# Mutating an antibody Fv against a DUF3006 protein

The target is a DUF3006 domain-containing protein from Bacillaceae: MLGVLDRIEDNKHAVILIEELNEELIIAKEKLPEGSNVHTYFNLVQGEDGKLTIHSINEKATQEAEQQTSDIMAKLRAKKTGSKFKKK

The starting Fv, numbered sequentially along each chain: VH: EVQLVQSGAEVKKPGSSVKVSCKASGGIDDEGRLSWVRQAPGQGLEWMGGIIPVLDRVNYAQKFQGRVTITADESTSTAYMELSSLRSEDTAVYYCARYGSLSSAGASVSWGQGTLVTVSS VL: NFMLTQPHSVSESPGKTVTISCTRSSGSTRRPSVYWYQQRPGSAPTTVIYRHNQRQSGVPDRFSGSIDSSSNSASLTISGLKTEDEADYYCQSSVGAYSGHVFGGGTKLTVL

This is the structural model for those sequences.
Amino acid sequence: MLGVLDRIEDNKHAVILIEELNEELIIAKEKLPEGSNVHTYFNLVQGEDGKLTIHSINEKATQEAEQQTSDIMAKLRAKKTGSKFKKK
Amino acid sequence: EVQLVQSGAEVKKPGSSVKVSCKASGGIDDEGRLSWVRQAPGQGLEWMGGIIPVLDRVNYAQKFQGRVTITADESTSTAYMELSSLRSEDTAVYYCARYGSLSSAGASVSWGQGTLVTVSS
Amino acid sequence: NFMLTQPHSVSESPGKTVTISCTRSSGSTRRPSVYWYQQRPGSAPTTVIYRHNQRQSGVPDRFSGSIDSSSNSASLTISGLKTEDEADYYCQSSVGAYSGHVFGGGTKLTVL
């Protein structure tokens, strides 16, 4: 199950969005894995007791989301310059 | 299991305000959530708004925006819902419901006993 | 925003199985958490199912919840029906950030 770090509130609580469930996982920021940033994606696991925990950072999902944003920005910059040979 | 105890029934005149309390036996500072839901006579359940006490974050249903205020006092483990500019169609039973944190084992949903608010013209 | 549609009423005999549907009005690949509540006349709601298929403490295992993404629906299934199961049943789901909620219109279960 995939979650994304949306924000850290008051330097205390991490808000993780779970788009699949349309729910928010709220935890103390200290429970975030090292290397977590806003927009980092996580692999979440649900135990037999229903508890959701962060298993690991999903590097692939994080990189794919960053690449999609960079591609959108590149297309916007190409439109502003009016370059026709940048068209695919 | 968390128990929710609400304040007693109230009779109000149109144009006045009502403030309903909801006390949680297990506290409200555990990254859980609390919602306010009402039920008019013979009708279904209607969500009014909710609060995440540790974030002091409130969300209101559009229908009630501007008339409803939801607050929490973590020191007394009590949440409040205040509805202003009361009309006869606001006659309903008002419930609080607490959603346990998703990071907690056995995260459950508990309901208060309900508070009847009667608005008579 | 979306609506949750439930059948107005369902009925079945004691010992049988009934399924109550909860259908989302818009097509989506998302599967919001679905909760199920039981309400007897004159009483507060009680929770049966939280987060799709998790039973609330004290709820018998003859109650179960499921999701069908292909039809944008959730179901509450009650096997071994008892007369005490006669009540109104509501589904509820989240709408957007910070736990906006939508309730279904409710289903009256009659146990004949």
């Amino acid at each position: 199950m995939l979650g994304v770090l949306d924000r850290i509130e008051d330097n205390k609580h991490a808000v993780i969005l779970i788009e699949e469930l349309n729910e928010e996982l709220i935890i103390a920021k200290e429970k975030l894995p090292e290397g977590s940033n806003v927009h980092t994606y996580f692999n979440l696991v649900q135990g037999e007791d229903g508890k959701l925990t962060i298993h690991s950072i999903n590097e692939k999902a994080t990189q794919e989301a960053e690449q999609q944003t960079s591609d959108i920005m590149a297309k916007l910059r190409a439109k502003k310059t009016g370059s026709k040979f940048k068209k695919k | 299991e968390v128990q929710l105890v609400q304040s007693g029934a109230e009779v109000k005149k149109p144009g006045s305000s009502v403030k309903v309390s909801c006390k949680a036996s297990g506290g409200i500072d555990d990254e859980g959530r609390l919602s306010w839901v009402r039920q008019a006579p013979g009708q279904g359940l209607e969500w009014m708004g909710g609060i995440i006490p540790v974030l002091d974050r409130v969300n209101y249903a559009q229908k009630f925006q501007g008339r409803v205020t939801i607050t929490a006092d973590e020191s007394t483990s009590t949440a409040y819902m205040e509805l202003s500019s009361l009309r006869s169609e606001d006659t309903a039973v008002y419930y609080c419901a607490r959603y346990g944190s998703l990071s907690s084992a056995g995260a459950s949903v508990s309901w208060g006993q309900g508070t009847l608010v009667t608005v008579s013209s | 925003n979306f609506m949750l549609t439930q059948p107005h009423s369902v009925s079945e005999s004691p010992g049988k199985t009934v399924t109550i549907s909860c259908t989302r009005s818009s097509g989506s690949t998302r599967r919001p958490s679905v909760y199920w509540y039981q309400q007897r006349p004159g009483s507060a709601p009680t929770t049966v199912i939280y987060r799709h298929n998790q039973r609330q403490s004290g709820v018998p295992d003859r109650f179960s919840g499921s999701i069908d993404s292909s039809s944008n629906s959730a179901s509450l299934t009650i096997s071994g029906l008892k007369t005490e199961d006669e009540a109104d049943y509501y589904c509820q789901s989240s709408v957007g950030a910070y736990s906006g909620h939508v309730f279904g219109g409710g289903t009256k279960l009659t146990v004949l």

All structures and binding outcomes here are predicted from modeled complexes, not measured.

## Heavy Asp30→Glu + heavy Glu31→Tyr + light Gly96→Arg

In CDR-H1, Glu31 rests against target Ile26 and Asp30 has no lasting contact; light Gly96 grazes target Asn22. Here the mutations raise predicted binding, and the mutant replaces the starting design as the reference. Heavy Tyr31 hydrogen-bonds to target His13 and lies against Ile26 and Ile27. Its ring plausibly suits this partly hydrophobic patch, though its contribution is not isolated.

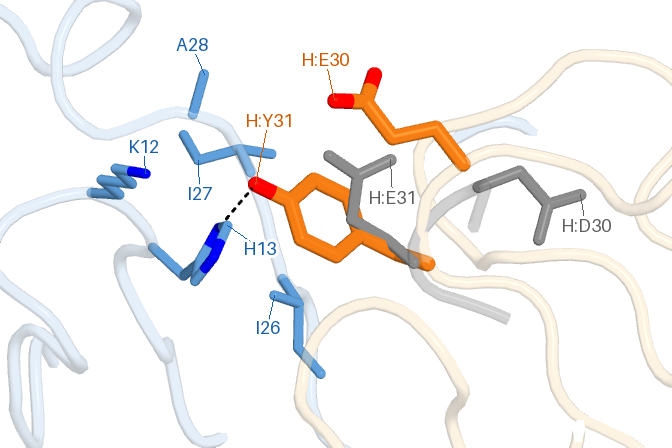
Heavy Glu31→Tyr and Asp30→Glu near target His13 and Ile26, with old side chains gray, new ones orange and target residues blue. These views use one predicted model apiece and draw its polar contacts as dashes; only those that persist from model to model count as bonds in the text.

## Light Ser33→Asn + light Gln54→Leu

Ser33 in CDR-L1 hydrogen-bonds to target Glu23 and the Leu21 backbone; light Gln54 skims target Glu48. Under these mutations, the modeled interface becomes stronger, and both are kept. Light Asn33 retains the Glu23 bond, light Leu54 stays peripheral, and light Arg51 gains a bond to target Gln46, so the benefit may be indirect.

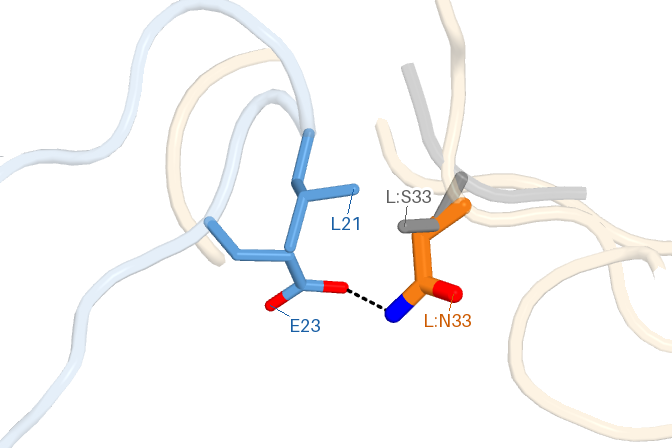
Light Ser33→Asn beside target Leu21 and Glu23.

## Heavy Ser101→Leu + light Arg31→Asp + light Ser94→His

Light Arg31 forms a salt bridge with target Glu20, while both serines only brush the target. Predicted binding is far worse than that of the reference, which stands. Light His94 bonds to target Glu23, but the bridge disappears and the pose shifts. Placing aspartate near Glu20 probably adds repulsion.

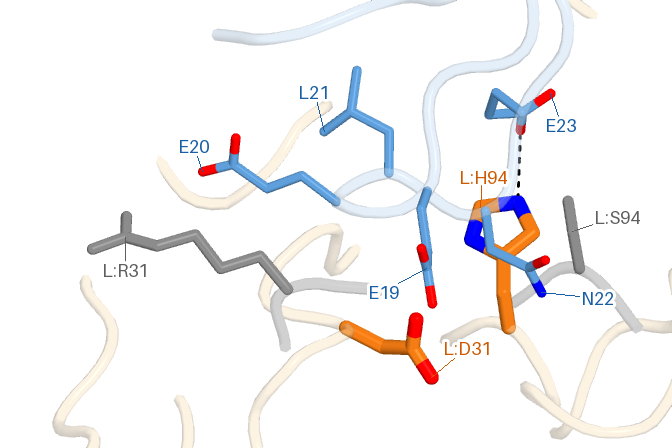
Light Ser94→His and Arg31→Asp near target Glu20, Asn22 and Glu23.

## Heavy Ser104→Glu + light Asn33→Tyr

Heavy Ser104 grazes target Lys51, and light Asn33 bonds to target Glu23. In the model, the pair appears to compromise binding and is dropped. Heavy Glu104 bridges to Lys51 and light Tyr33 reaches target Gln46, but Glu23 loses its bonds to light 33 and heavy Arg33. Heavy Leu102 also leaves target Leu52. These losses probably outweigh the gains.

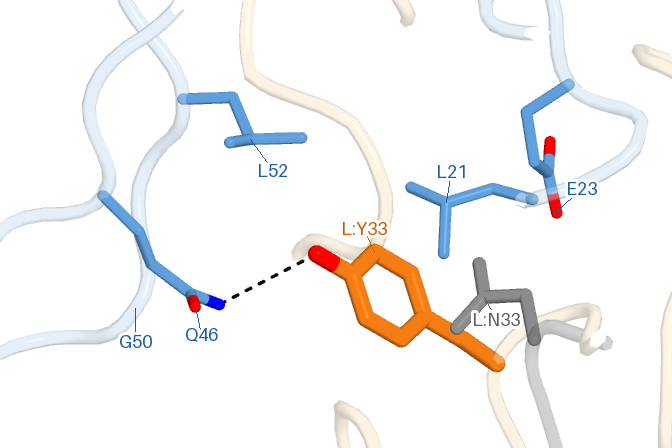
Light Asn33→Tyr among target Leu21, Glu23 and Gln46.

## Light Ala97→Arg

Ala97 in CDR-L3 touches target Glu24 and bonds through its backbone to Asn22. Here arginine keeps predicted binding steady and is not adopted. It gives up those contacts, perhaps offset by a restored salt bridge between light Arg30 and target Glu19.

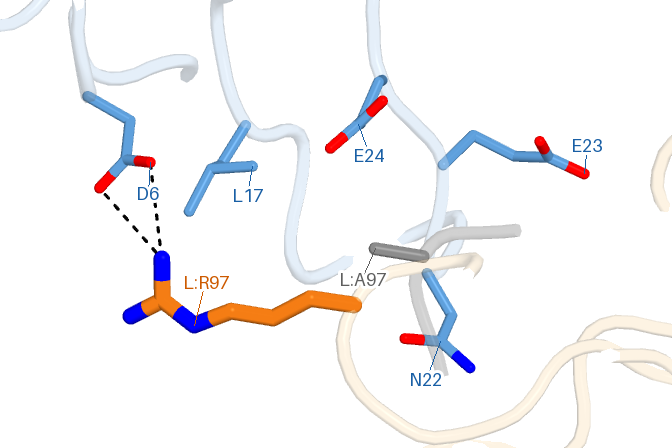
Light Ala97→Arg near target Leu17, Asn22 and Glu24.

## Heavy Leu55→Arg + heavy Gly106→Lys

Leu55 in CDR-H2 leans on target His13; Gly106 in CDR-H3 shares a backbone hydrogen bond with target Asp49. The computed interface becomes weaker, so neither mutation stays. Heavy Arg55 bridges to target Glu9 and Glu24 but approaches Arg7, while heavy Arg57 loses its Glu24 bridge and the Asp49 bond goes. Crowded positive charge may be responsible.

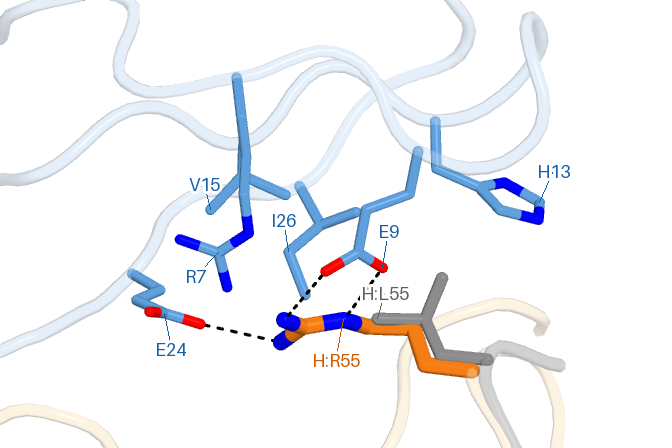
Heavy Leu55→Arg near target Arg7, Glu9 and Glu24.

## Heavy Tyr31→Ser + light Tyr35→Lys

Heavy Tyr31 covers target His13, Ile26 and Ile27; light Tyr35 just reaches target Glu23. Binding is expected to be far worse than the reference's, and the mutant is discarded. Light Lys35 gains a salt bridge to Glu23, but heavy Ser31 contacts only Ile26. Losing the ring's broad coverage likely contributes.

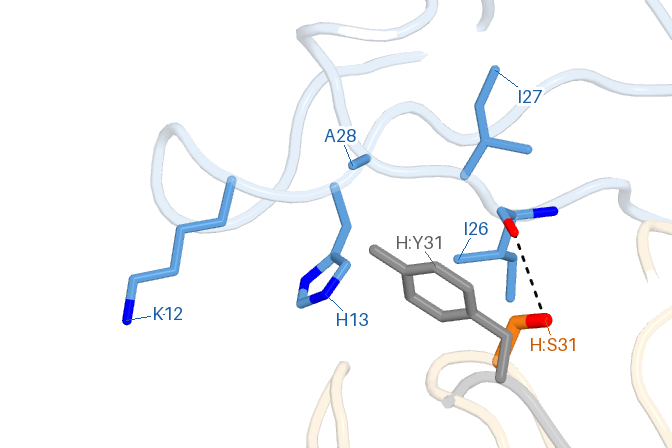
Heavy Tyr31→Ser beside target His13, Ile26 and Ile27.

## Heavy Tyr31→Phe + heavy Ser104→Glu

Heavy Tyr31 hydrogen-bonds to target His13, and heavy Ser104 skims target Lys51. This pair appears to compromise modeled binding severely and is dropped. The pose shifts, and heavy Phe31 loses its hold while Glu104 meets target Lys51. The missing hydroxyl may matter, but both Glu104 mutants break heavy Arg33's bridge to target Glu23, so the glutamate is also suspect.

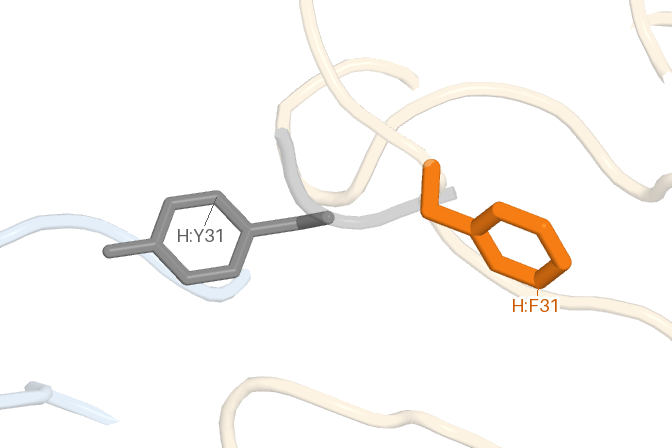
Heavy Tyr31→Phe, with the old binder superimposed on the new pose.

## Heavy Gly106→Asn

The glycine's backbone bonds to target Asp49. Here the mutation leaves predicted binding about level, and the reference stands. Asparagine makes no persistent contact, suggesting that this bond is dispensable.

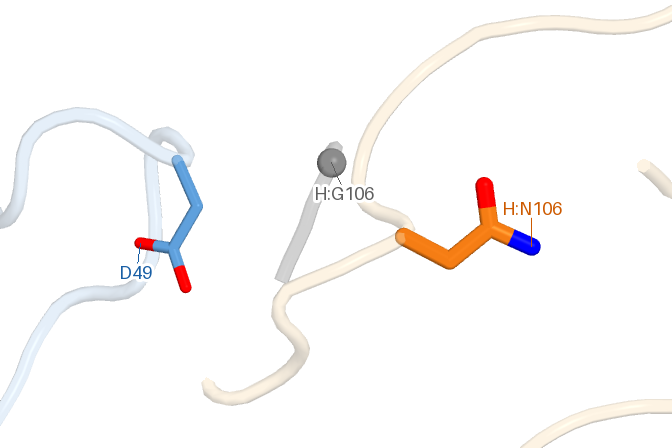
Heavy Gly106→Asn near target Asp49.

## Heavy Ser101→Leu + light Arg51→Ile

Heavy Ser101 brushes target Ile26; Arg51 in CDR-L2 bonds to target Gln46 and the Gly50 backbone. Under these mutations, the predicted interface weakens, and neither is kept. The leucine settles against target Ile26 and the isoleucine against Leu21, probably a poor exchange for arginine's hydrogen bonds. However, both mutants carrying heavy Leu101 fare badly, so it may share the blame.

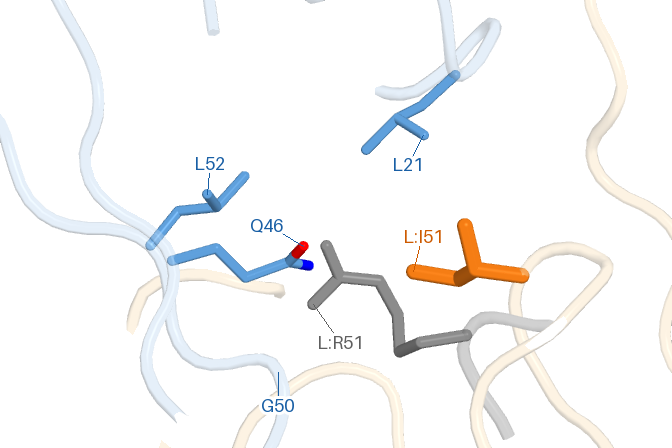
Light Arg51→Ile among target Leu21, Gln46 and Gly50.

## Heavy Ser104→Ala

This CDR-H3 serine hardly reaches target Lys51. Computed binding is likely equal to that of the reference, which remains. Alanine sits just as loosely, so the hydroxyl seems to add little.

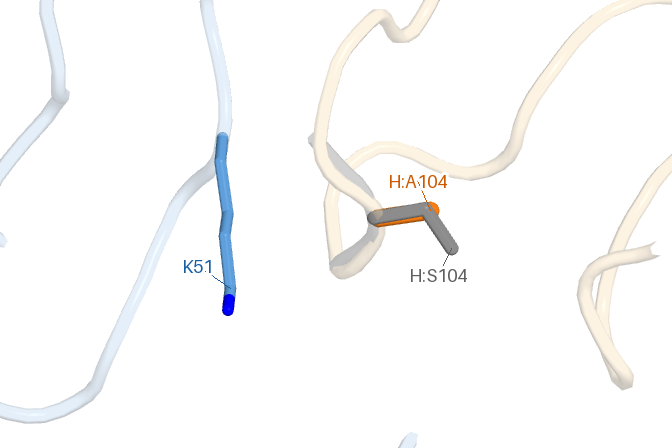
Heavy Ser104→Ala beside target Lys51.

## Light Pro32→Leu + light Ser94→Asn

Pro32 in CDR-L1 grazes target Glu20 and Leu21; Ser94 in CDR-L3 grazes target Asn22 and Glu23. The pair appears to boost predicted binding and joins the reference. Light Leu32 has no stable partner, but light Asn94 bonds to Glu23 and the Asn22 backbone, and light Tyr35 regains its Glu23 bond. This fuller polar network is the likely benefit.

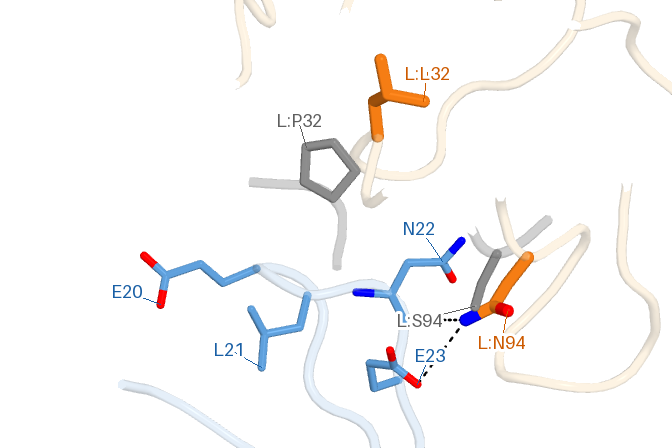
Light Ser94→Asn and Pro32→Leu along target Glu20 through Glu23.

## Light Ala97→His

The alanine's backbone bonds to target Asn22. With histidine, the modeled interface becomes neither stronger nor weaker, so alanine stays. Histidine loses that bond and merely skims target Glu24; as with arginine, the position seems tolerant.

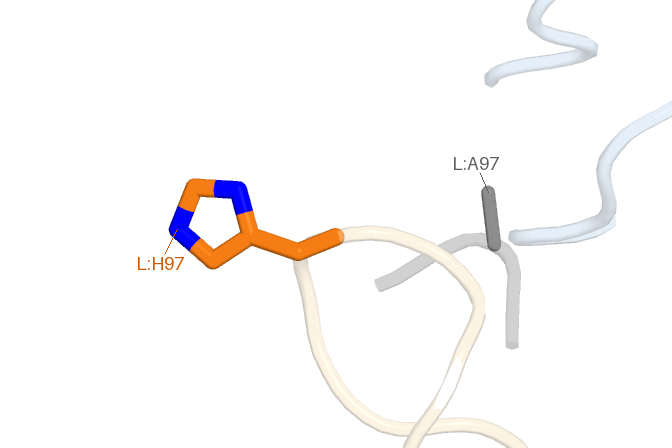
Light Ala97→His, with the old binder overlaid on the new pose.

## Light His52→Asn

His52 in CDR-L2 has only glancing contact with target Leu21. Predicted binding is likely better than the reference's, and the mutation is kept. Asparagine has no lasting contact. Light Tyr50 regains a bond to the target Asp49 backbone while other hydrogen bonds go, so the contacts do not explain the gain.

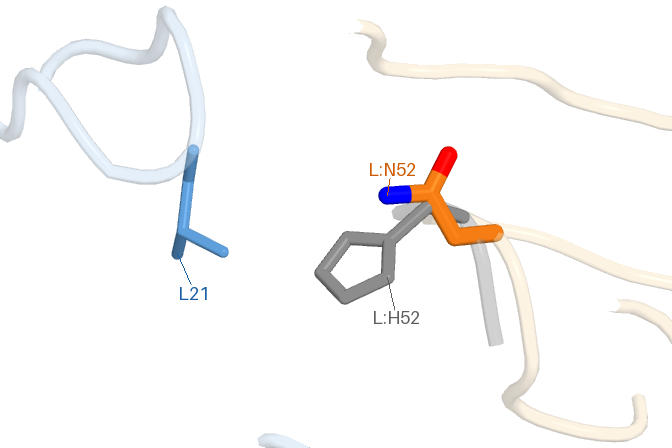
Light His52→Asn near target Leu21.

## Heavy Leu55→Phe + heavy Ser103→Asp + light Arg31→Pro

Heavy Leu55 meets target Glu9, His13 and Ile26, heavy Ser103 skims the target's Leu25 strand, and light Arg31 touches target Glu20. The combination appears neutral in the model and is set aside. Phenylalanine adds target Val15, aspartate bridges to target Lys31, and proline keeps the Glu20 contact. The cost of desolvating the new charge pair may cancel its benefit.

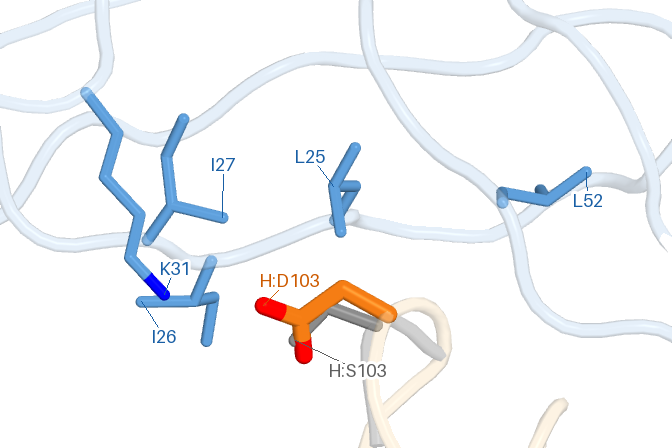
Heavy Ser103→Asp near target Leu25, Ile27 and Lys31.

## Heavy Leu55→Phe + light Ser99→Arg

Heavy Leu55 lies against target Glu9, His13 and Ile26; Ser99 in CDR-L3 has no regular target partner. Here predicted binding holds steady, and the reference is unchanged. Phenylalanine again reaches target Val15 while arginine stays unengaged, suggesting leucine already fills this site adequately.

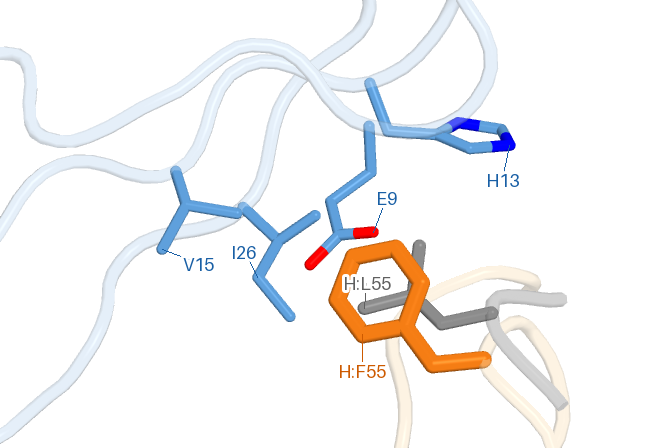
Heavy Leu55→Phe against target His13, Val15 and Ile26.

## Heavy Ser103→Asp + light Ser99→Arg

Heavy Ser103 loosely borders target Leu25 and Ile27, and light Ser99 is unengaged. The computed interface becomes neither stronger nor weaker, so both serines stay. Aspartate again bridges to target Lys31, while arginine approaches target Arg7. Both have appeared in other neutral mutants, so probably neither matters much.

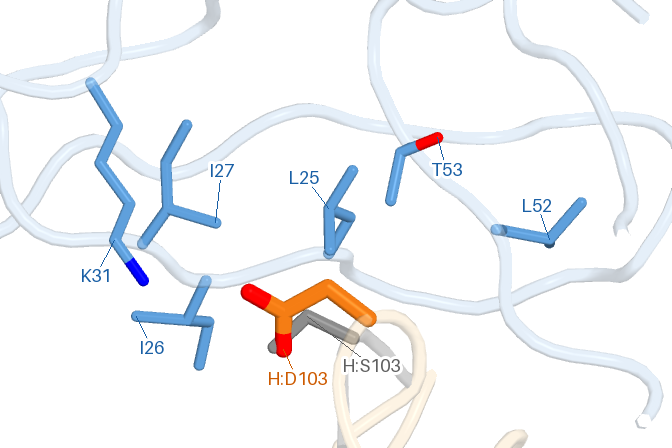
Heavy Ser103→Asp beside target Leu25, Ile27 and Lys31.

## Heavy Ser103→Trp + light Arg51→Tyr + light Ala97→Tyr

Heavy Ser103 makes glancing contacts, light Arg51 bonds to target Gln46 and Gly50, and light Ala97 lies along target Asn22 through Glu24. Predicted binding is likely worse than that of the reference, which is retained. Heavy Trp103 and light Tyr97 spread across more surface, but light Tyr51 forfeits arginine's hydrogen bonds, plausibly the same cost that isoleucine incurs.

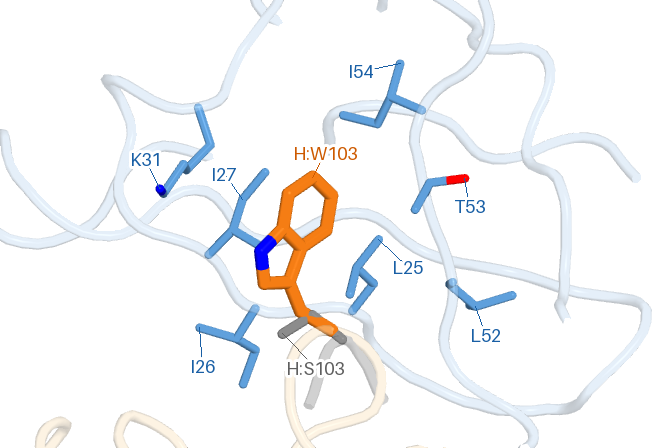
Heavy Ser103→Trp among target Leu25, Ile27, Lys31 and Ile54.

## The resulting design

The best design carries heavy Asp30→Glu + Glu31→Tyr and light Pro32→Leu + Ser33→Asn + His52→Asn + Gln54→Leu + Ser94→Asn + Gly96→Arg. It is predicted to bind far better than the start, with moderate confidence in the modeled interface.

Its sequence: VH: EVQLVQSGAEVKKPGSSVKVSCKASGGIDEYGRLSWVRQAPGQGLEWMGGIIPVLDRVNYAQKFQGRVTITADESTSTAYMELSSLRSEDTAVYYCARYGSLSSAGASVSWGQGTLVTVSS VL: NFMLTQPHSVSESPGKTVTISCTRSSGSTRRLNVYWYQQRPGSAPTTVIYRNNLRQSGVPDRFSGSIDSSSNSASLTISGLKTEDEADYYCQSNVRAYSGHVFGGGTKLTVL

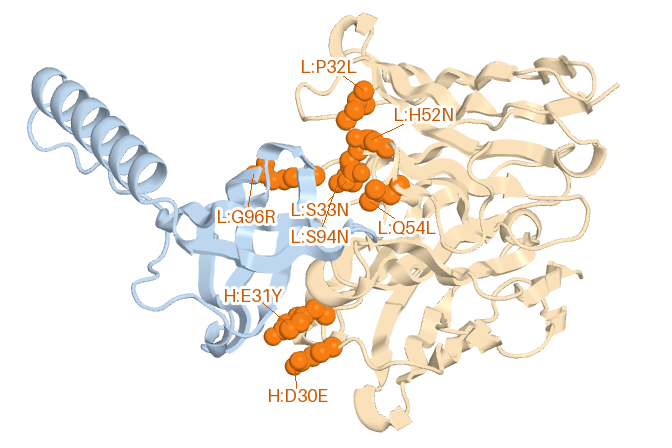
The final complex, with the target pale blue, the binder pale orange and mutated side chains as orange spheres.

## What this target wants

The predictions favor surrounding target Glu23 and its neighboring backbone with hydrogen-bond donors: heavy Arg33, light Tyr35, and compact asparagines at light 33 and 94. They favor tyrosine at heavy 31 and a hydrophobic residue at heavy 55 over target His13 and Ile26. The best model also keeps heavy Leu102 against target Leu25 and Leu52, and light Arg51 bonded to target Gln46 and Gly50.

Judging from combined mutations, they disfavor replacing heavy Tyr31 or light Arg51, bulk at light 33, leucine at heavy 101, arginine at heavy 55, and acids at light 31 or heavy 104. Extra packing or salt bridges do not reliably improve predicted binding, especially when they cost existing polar contacts.